# Side-chain swaps in a nanobody against a bacterial response regulatory domain

The target is a bacterial response regulatory domain-containing protein: MDAVVFTKSRQEYGMLSGILADESPGMRVSQGSMDGHYHLEHKYDIVVVGVDGAQGMELVCAYRERFGDALVIWITDDPYFAGVAIRTHIFDFIVRPLAESRFRETVRKLMAGKTDSWQRMPACWRGMEIDCL

The starting nanobody, numbered sequentially along its chain, is: QVQLVESGGGLVQAGGTLKLSCAASGSIASFVLVAWYRQAPGKQRELVASISKSGYTFYADSVKGRFTISKDNAENTLYLRMNSLKPEDTAVYYCKALRIPRSELLSYWGQGTQVTVSS

Modelled complex:
């Protein structure tokens, strides 16, 4: 099993990759581009997108269009992207600020063999009035 | 290379309507995402709306309900219909397209078209 982590922060990469390694010994974790030039040749089992704003949305959409069965965890500063998250069938959608425990929970659910956990996203995002499934 | 050419900008009074067009030199159906961005003076360029290859649309909160993105694959053209325009919508509007020709995510920008909304 392999994963890639896209983020613009070396500190965040260390935290996210550390949690992935802790919860899944033997998983290979690669660092995605930090300069905004994304290479989508390899189909990773797990893709973590921690790129804020429209650039993160573009990467999530592009990756899902290319690799329709990849498990994507999307961390973003913009809660209004939740509609995109639902439509692109990602594994989990996390709005900043990011707590380590929240990401660790996501990884544990993923390692428990969940294949459609995007459908178990909260039925409603309180305070944002986003239509949830 | 992909070329994107925007048109349809101009001066309009508040409450007015404009329709922007973005003509692509290649097949617009092949892009994984096409989008409109805007940049007001002294501000960062921001996403306005996008439409994916599979047809899902996204709108920035500031334009939701007023703007409509669409594409015409036969004409290789992306559109942005802007209703109920406000002075805050004054910006240069850019077309952006994304594709993956050799497994690298590549983006292409148009030159921009000016939209000015007078009060």
């Amino acid at each position: 099993m392999d994963a890639v982590v896209f983020t613009k922060s070396r500190q965040e990469y260390g935290m996210l990759s550390g949690i992935l390694a802790d919860e899944s010994p033997g998983m290979r974790v690669s660092q995605g581009s930090m300069d905004g030039h994304y290479h989508l040749e390899h189909k990773y089992d797990i893709v973590v997108v921690g790129v804020d704003g429209a650039q993160g949305m573009e990467l999530v959409c592009a990756y899902r269009e290319r690799f329709g069965d990849a498990l994507v965890i999307w961390i973003t500063d913009d809660p209004y992207f939740a509609g995109v998250a639902i439509r692109t069938h990602i594994f989990d959608f996390i709005v900043r600020p990011l707590a380590e425990s929240r990401f660790r929970e996501t990884v544990r659910k993923l390692m428990a063999g969940k294949t459609d956990s995007w459908q178990r996203m909260p039925a409603c995002w309180r305070g944002m009035e986003i239509d949830c499934l | 290379q992909v070329q994107l050419v925007e048109s349809g900008g101009g001066l309009v009074q508040a409450g007015g309507t404009l329709k922007l067009s973005c003509a692509a030199s290649g097949s617009i159906a092949s892009f994984v995402l096409v989008a409109w961005y805007r940049q007001a003076p002294g501000k960062q360029r921001e996403l306005v709306a996008s439409i994916s290859k599979s047809g899902y649309t996204f709108y920035a909160d500031s334009v939701k309900g007023r703007f409509t993105i669409s594409k015409d694959n036969a004409e290789n053209t992306l559109y942005l219909r802007m209703n109920s325009l406000k002075p805050e919508d004054t910006a240069v509007y850019y077309c952006k397209a994304l594709r993956i020709p050799r497994s690298e995510l590549l983006s292409y920008w148009g030159q921009g078209t000016q939209v000015t909304v007078s009060s």

All structures and effects on binding are computed estimates, and none has been tested experimentally.

## CDR2 and CDR3 at the target's helices

The predicted effect on affinity of swapping the binder's serine 50 to isoleucine and isoleucine 100 to glutamate is strongly detrimental. Ser50 in CDR2 only grazes target Met57, while Ile100 in CDR3 rests against target Leu40, Ala62 and Arg66. The variant has no reliable pose, so crowding at 50 and a charge in the partly greasy site at 100 both remain possible causes.

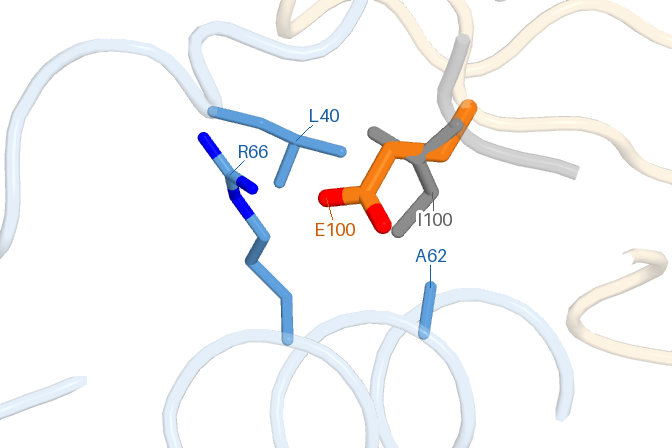
Isoleucine 100 to glutamate beside target Leu40, Ala62 and Arg66, with the old side chain in gray, the new one in orange and target residues in blue. Each close-up shows one of several predicted models, with close polar atoms joined by dashes; the text counts only contacts that most of the models share.

Modeling suggests that, with serine 50 to asparagine alone, the binder loses much of its affinity. No dependable complex emerges. Since asparagine is polar like serine but larger, the light touch on target Met57 may conceal a tight space.

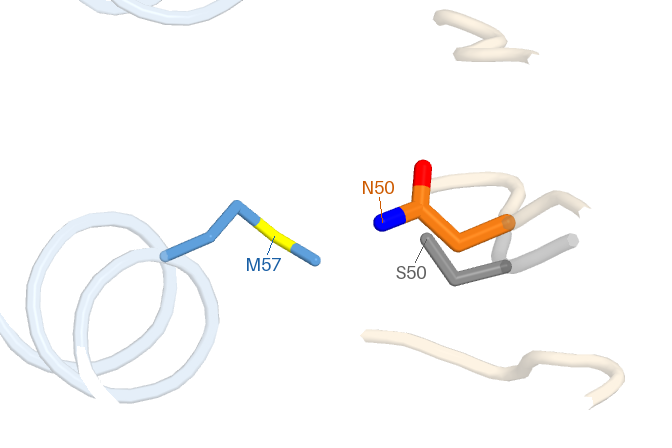
Serine 50 to asparagine beside target Met57.

For serine 50 to lysine with leucine 98 to valine, the computed call is that binding is sharply down. Lysine puts a long, charged chain near target Met57, and valine shortens a CDR3 residue that leans on target Glu58. The placement of this variant is uncertain, and the two effects cannot be separated.

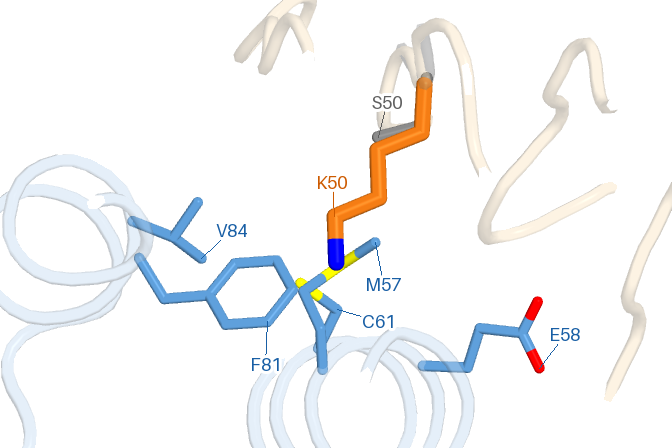
Serine 50 to lysine, overlaid on the earlier design's pose, with target Met57, Glu58, Cys61, Phe81 and Val84.

With phenylalanine 58 to isoleucine and serine 103 to phenylalanine, the binder is predicted to hold the target far less firmly. The Phe58 ring meets target Tyr80, Phe81 and Val84, whereas isoleucine reaches Met57 and Val84 and leaves both aromatics, although binder Lys64 now touches Tyr80. Phe103 keeps the backbone hydrogen bond to target Leu40 and adds packing there, but loses serine's bond to Arg66. Either swap could be responsible.

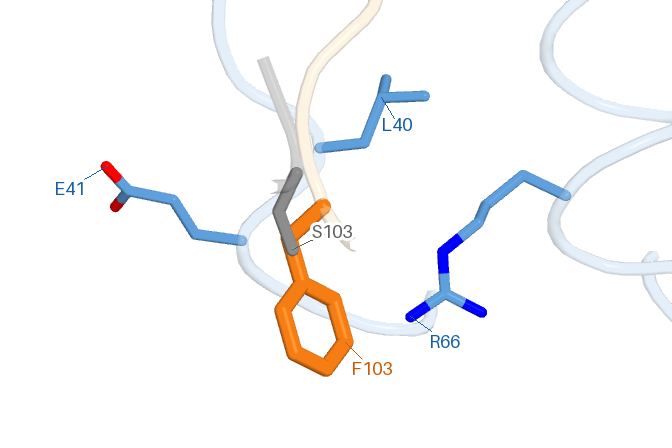
Serine 103 to phenylalanine beside target Leu40, Glu41 and Arg66.

The lysine 53 to arginine variant seemingly has about the same modeled affinity as the working design, still the starting sequence. Arginine turns a marginal CDR2 contact with target Glu65 into a salt bridge. The cost of shedding water from both charges may offset it, and the swap is not kept.

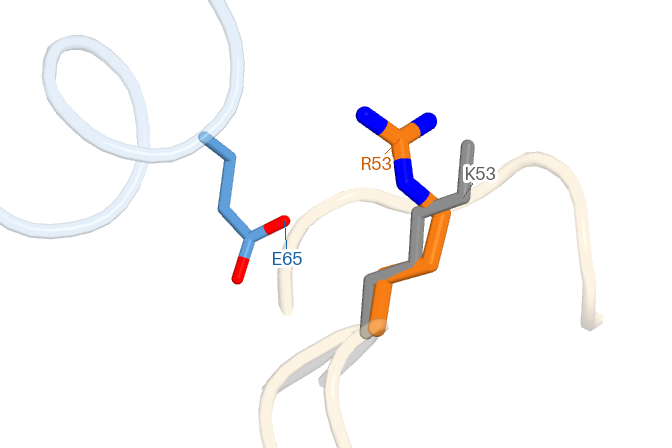
Lysine 53 to arginine beside target Glu65.

## CDR3 along the target's Tyr38 to Glu41 loop

The expected effect of glutamate 104 to leucine with leucine 105 to proline is a large loss of affinity. Binder Glu104 lies against target His39, and Leu105 packs on Tyr38 and Ala62 while forming a backbone hydrogen bond with Tyr38. Proline lacks an amide hydrogen and could disrupt that pairing, but this double swap yields no trustworthy pose to check.

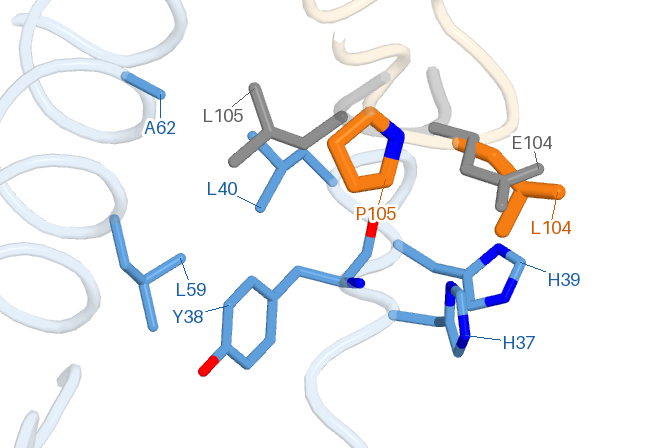
Leucine 105 to proline and glutamate 104 to leucine, overlaid on the earlier design's pose, with target His37 to Leu40, Leu59 and Ala62.

Modeling indicates that, on swapping serine 103 to glutamate, the binder loses affinity. Glutamate replaces the hydrogen bond to target Arg66 with a salt bridge, and a backbone bond to Glu41 joins the one to Leu40. These contacts do not explain the loss, though placing an acid beside the target's own Glu41 may be costly.

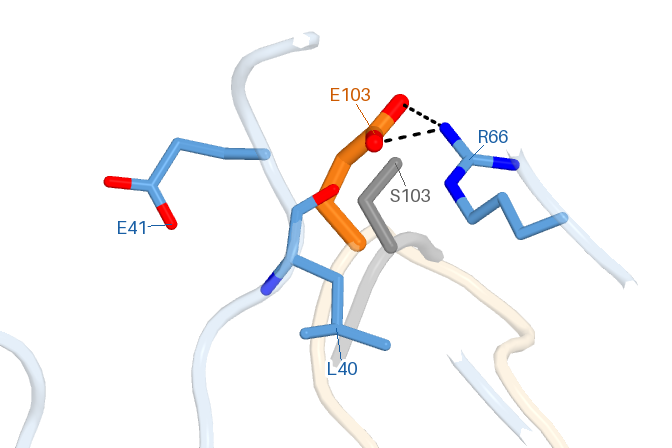
Serine 103 to glutamate beside target Leu40, Glu41 and Arg66.

## CDR2 near target Met57 and Cys61

The prediction for serine 50 to aspartate is that binding falls steeply. Again the binder cannot be placed with confidence. Every replacement tried here, whether nonpolar, polar or charged, is larger than serine, which points to limited room beside target Met57.

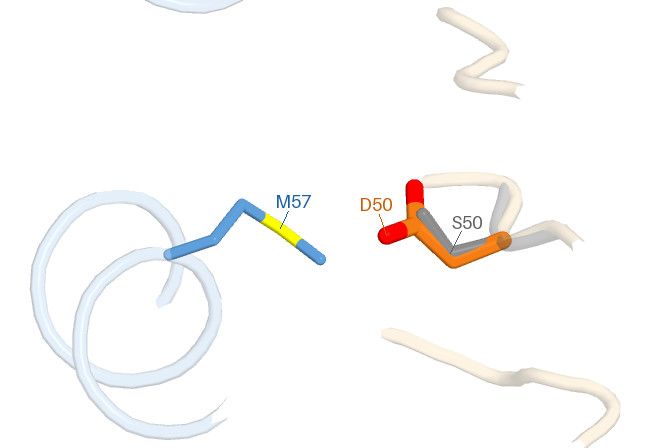
Serine 50 to aspartate, overlaid on the earlier design's pose, beside target Met57.

With serine 52 to glutamine, the modeled binder holds the target more firmly. Serine makes no lasting contact, while the longer glutamine reaches target Cys61, probably filling unused space. Binder Leu33 also shifts from target Glu58 to Cys61, and binder Leu47 picks up Phe81. This becomes the working design.

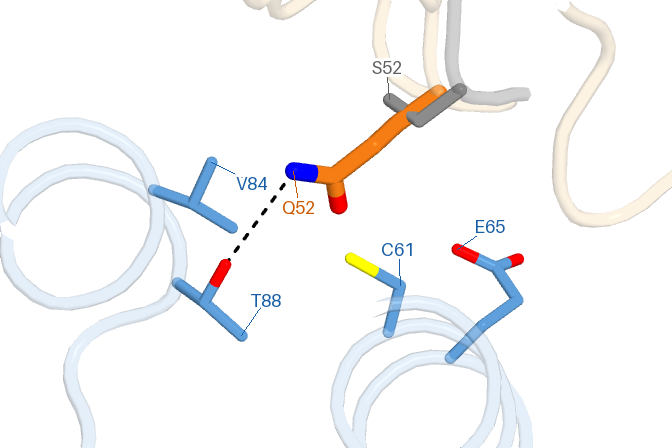
Serine 52 to glutamine with target Cys61, Glu65, Val84 and Thr88.

## CDR3 and the charge pair at target Glu65

The isoleucine 100 to valine variant appears lower in predicted affinity than the working design. Valine still touches target Leu40, Ala62 and Arg66, and binder Arg102 and Ser103 gain hydrogen bonds involving the backbone, but Leu33 leaves target Cys61. One fewer carbon presumably fills the site less snugly.

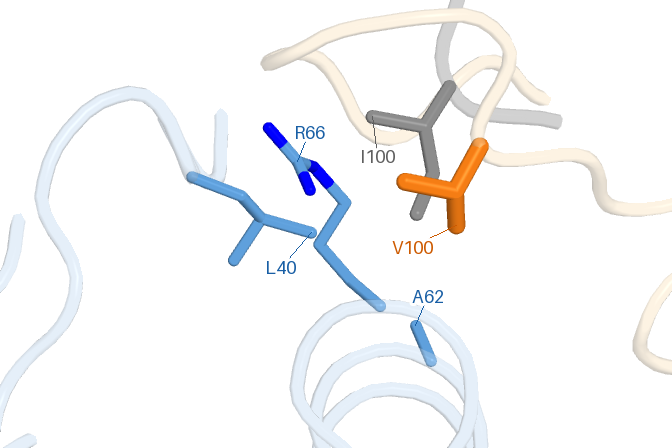
Isoleucine 100 to valine beside target Leu40, Ala62 and Arg66.

The computed effect of pairing lysine 53 to arginine with isoleucine 100 to valine is detrimental. Lys53 already forms a salt bridge with target Glu65 in the working design, and arginine preserves it. Binder Val100 and Val32 both lose target Ala62, and Leu33 loses Cys61. Valine, unfavorable by itself, is the likelier cause.

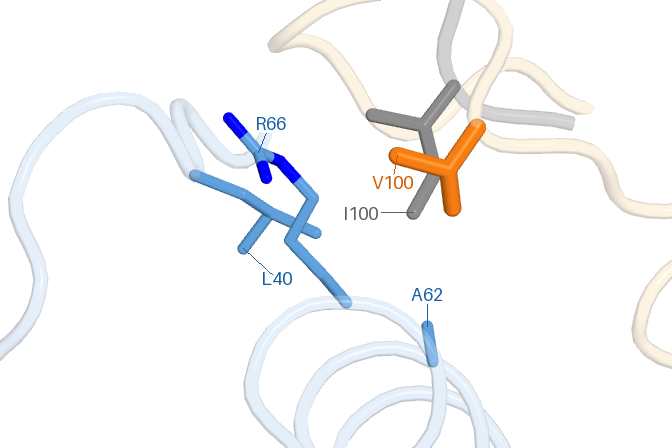
Isoleucine 100 to valine, in the design that also carries Arg53, with target Leu40, Ala62 and Arg66.

Modeling suggests that, with lysine 53 to glutamate and glutamate 104 to glutamine, the binder loses a great deal of affinity. The salt bridge to target Glu65 gives way to two neighboring negative charges. Gln104 also slips off target His39 and only brushes His37 and Tyr38. Repulsion is a plausible cause, but neither swap is isolated.

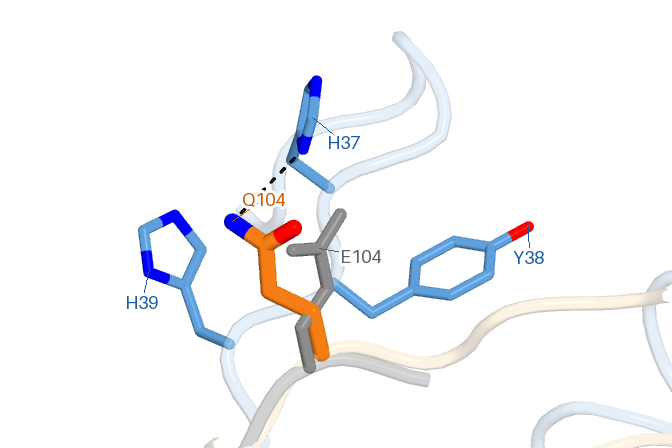
Glutamate 104 to glutamine beside target His37, Tyr38 and His39.

For lysine 53 to arginine with serine 103 to glycine, the modeled call is that binding is up. Arginine keeps the salt bridge and also packs against target Glu65. Glycine retains the backbone bond to target Leu40 but gives up Glu41 and Arg66, and binder Ile100 loses Leu40. Glycine may let the loop settle with less strain, though it is never tried alone. Both swaps enter the working design.

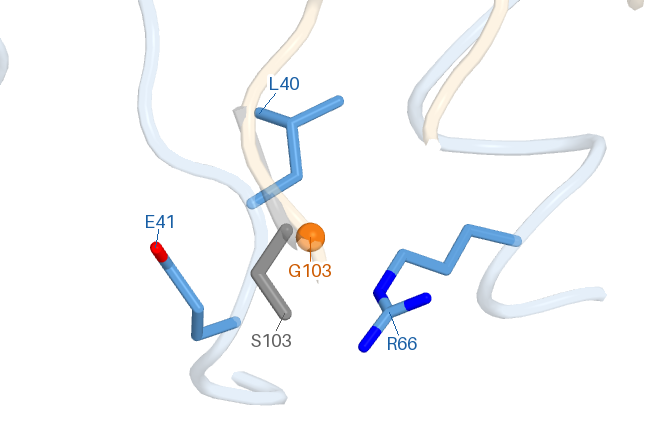
Serine 103 to glycine beside target Leu40, Glu41 and Arg66.

## The target's Tyr80 to Thr88 stretch and the CDR3 edge

With phenylalanine 58 to methionine, the binder is expected to hold the target less firmly. Both side chains contact target Phe81 and Val84, so the list of partners does not account for the difference. A flat, rigid ring probably suits this aromatic patch better than a flexible chain.

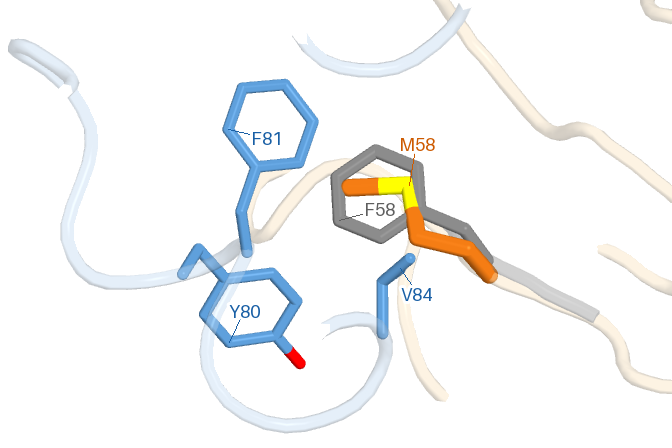
Phenylalanine 58 to methionine with target Tyr80, Phe81 and Val84.

The variant with glycine 103 to aspartate and leucine 105 to valine seemingly has far lower computed affinity than the working design. Both backbone bonds survive, and Asp103 gains a salt bridge to target Arg66 and packing on Leu40 and Glu41. However, Val105 trades target Ala62 for Leu40, binder Val32 also loses Ala62, and Leu33 and Gln52 lose Cys61. Together the swaps appear to favor loop contacts at the expense of the helix.

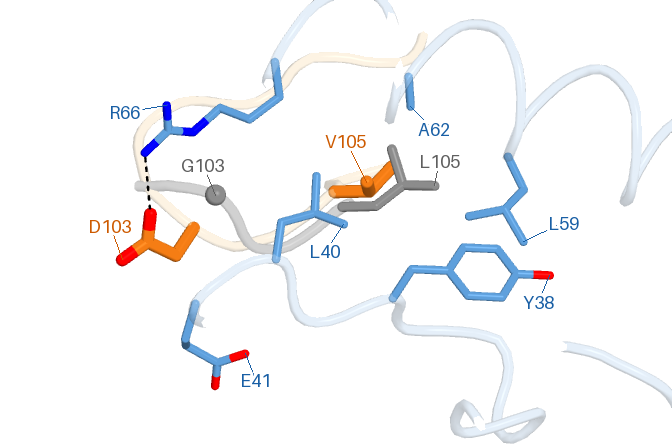
Glycine 103 to aspartate and leucine 105 to valine with target Tyr38, Leu40, Glu41, Leu59, Ala62 and Arg66.

The predicted effect on affinity of tyrosine 56 to valine with threonine 57 to isoleucine is beneficial. Valine maintains tyrosine's packing on target Arg87. Where Thr57 only skims that arginine, Ile57 hydrogen-bonds to it through the backbone, and binder Gln52 gains a hydrogen bond to target Thr88. Removing the bulky ring may let CDR2 sit closer, but the credit belongs to the pair, and both are carried forward.

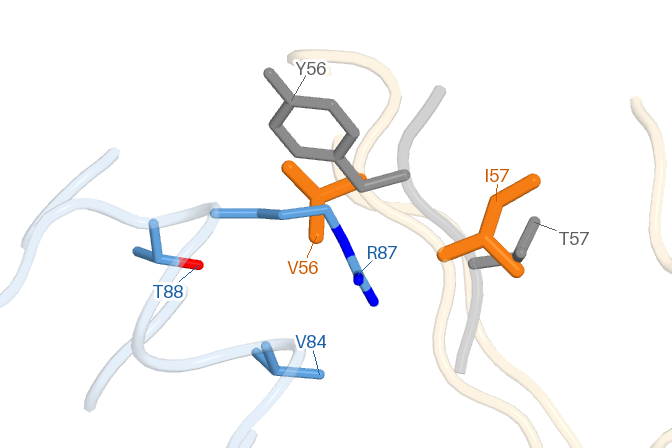
Tyrosine 56 to valine and threonine 57 to isoleucine with target Val84, Arg87 and Thr88.

## CDR3 and CDR1 at target Glu58 and Glu65

Modeling indicates that, with lysine 96 to leucine and glycine 103 to aspartate, the binder suffers a large drop in affinity. Lys96 packs against target Glu58 and forms a salt bridge with it, which leucine cannot do. Aspartate again puts an acid where glycine pairs with the backbone of target Leu40. No credible pose results, and either swap may contribute.

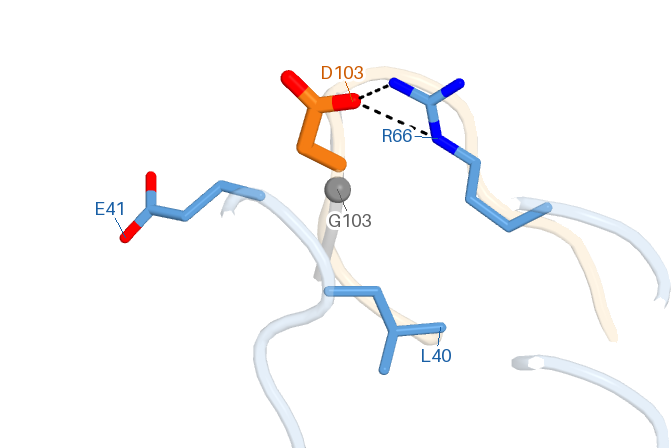
Glycine 103 to aspartate beside target Leu40, Glu41 and Arg66.

The computed call for valine 32 to asparagine is that binding is down. Valine in CDR1 packs on target Ala62 and Glu65. Asparagine keeps Glu65 and hydrogen-bonds to it, but loses Ala62. Elsewhere, binder Arg53 gains packing on Glu65 while Lys96 loses its packing on Glu58. The new polar bond apparently does not repay the lost nonpolar fit.

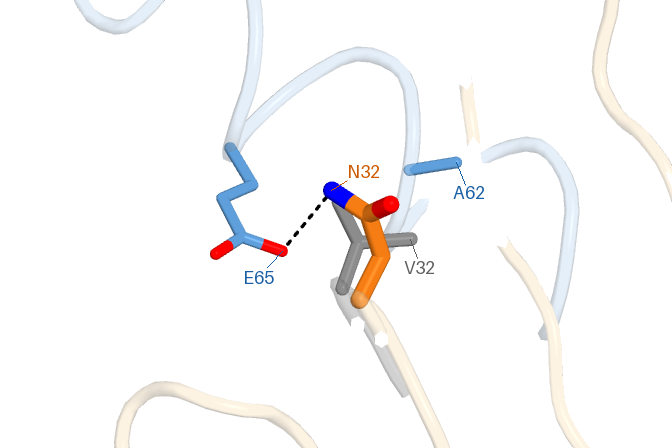
Valine 32 to asparagine beside target Ala62 and Glu65.

## The final complex

The best design carries Gln52, Arg53, Val56, Ile57 and Gly103. It has a confidently modeled interface and is predicted to bind far better than the starting nanobody.

Its sequence is: QVQLVESGGGLVQAGGTLKLSCAASGSIASFVLVAWYRQAPGKQRELVASIQRSGVIFYADSVKGRFTISKDNAENTLYLRMNSLKPEDTAVYYCKALRIPRGELLSYWGQGTQVTVSS

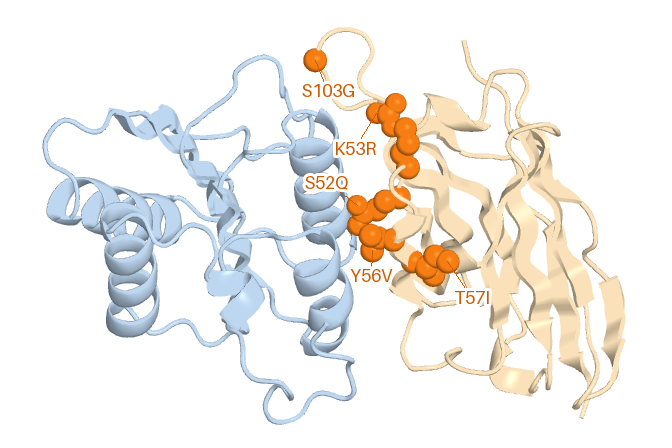
The whole final complex, with the target in pale blue, the binder in pale orange and side chains that differ from the start as orange spheres.

## What the target wants from a binder

The predictions favor close nonpolar packing on the target's helices. Binder Val32, Ile100 and Leu105 surround target Ala62, Leu33 covers Met57 and Cys61, and Phe58 meets Tyr80, Phe81 and Val84. Single swaps support valine over asparagine at 32, isoleucine over valine at 100 and phenylalanine over methionine at 58.

In CDR2, the models prefer a small serine at 50 and a longer glutamine at 52, which reaches target Cys61 and Thr88. Val56 and Ile57 are favored as a pair against target Arg87.

The target's Glu58 and Glu65 appear to want positive partners, supplied by Lys96 and by lysine or arginine at 53, though those charges are only removed alongside other swaps. Along the target's loop, the favored arrangement is backbone pairing from Gly103 to Leu40 and from Leu105 to Tyr38, with Glu104 against His39.

The predictions argue against larger residues at 50, acids at 53 or 103, and probably proline at 105. An added salt bridge or hydrogen bond does not by itself raise modeled affinity, particularly when nonpolar packing is lost with it.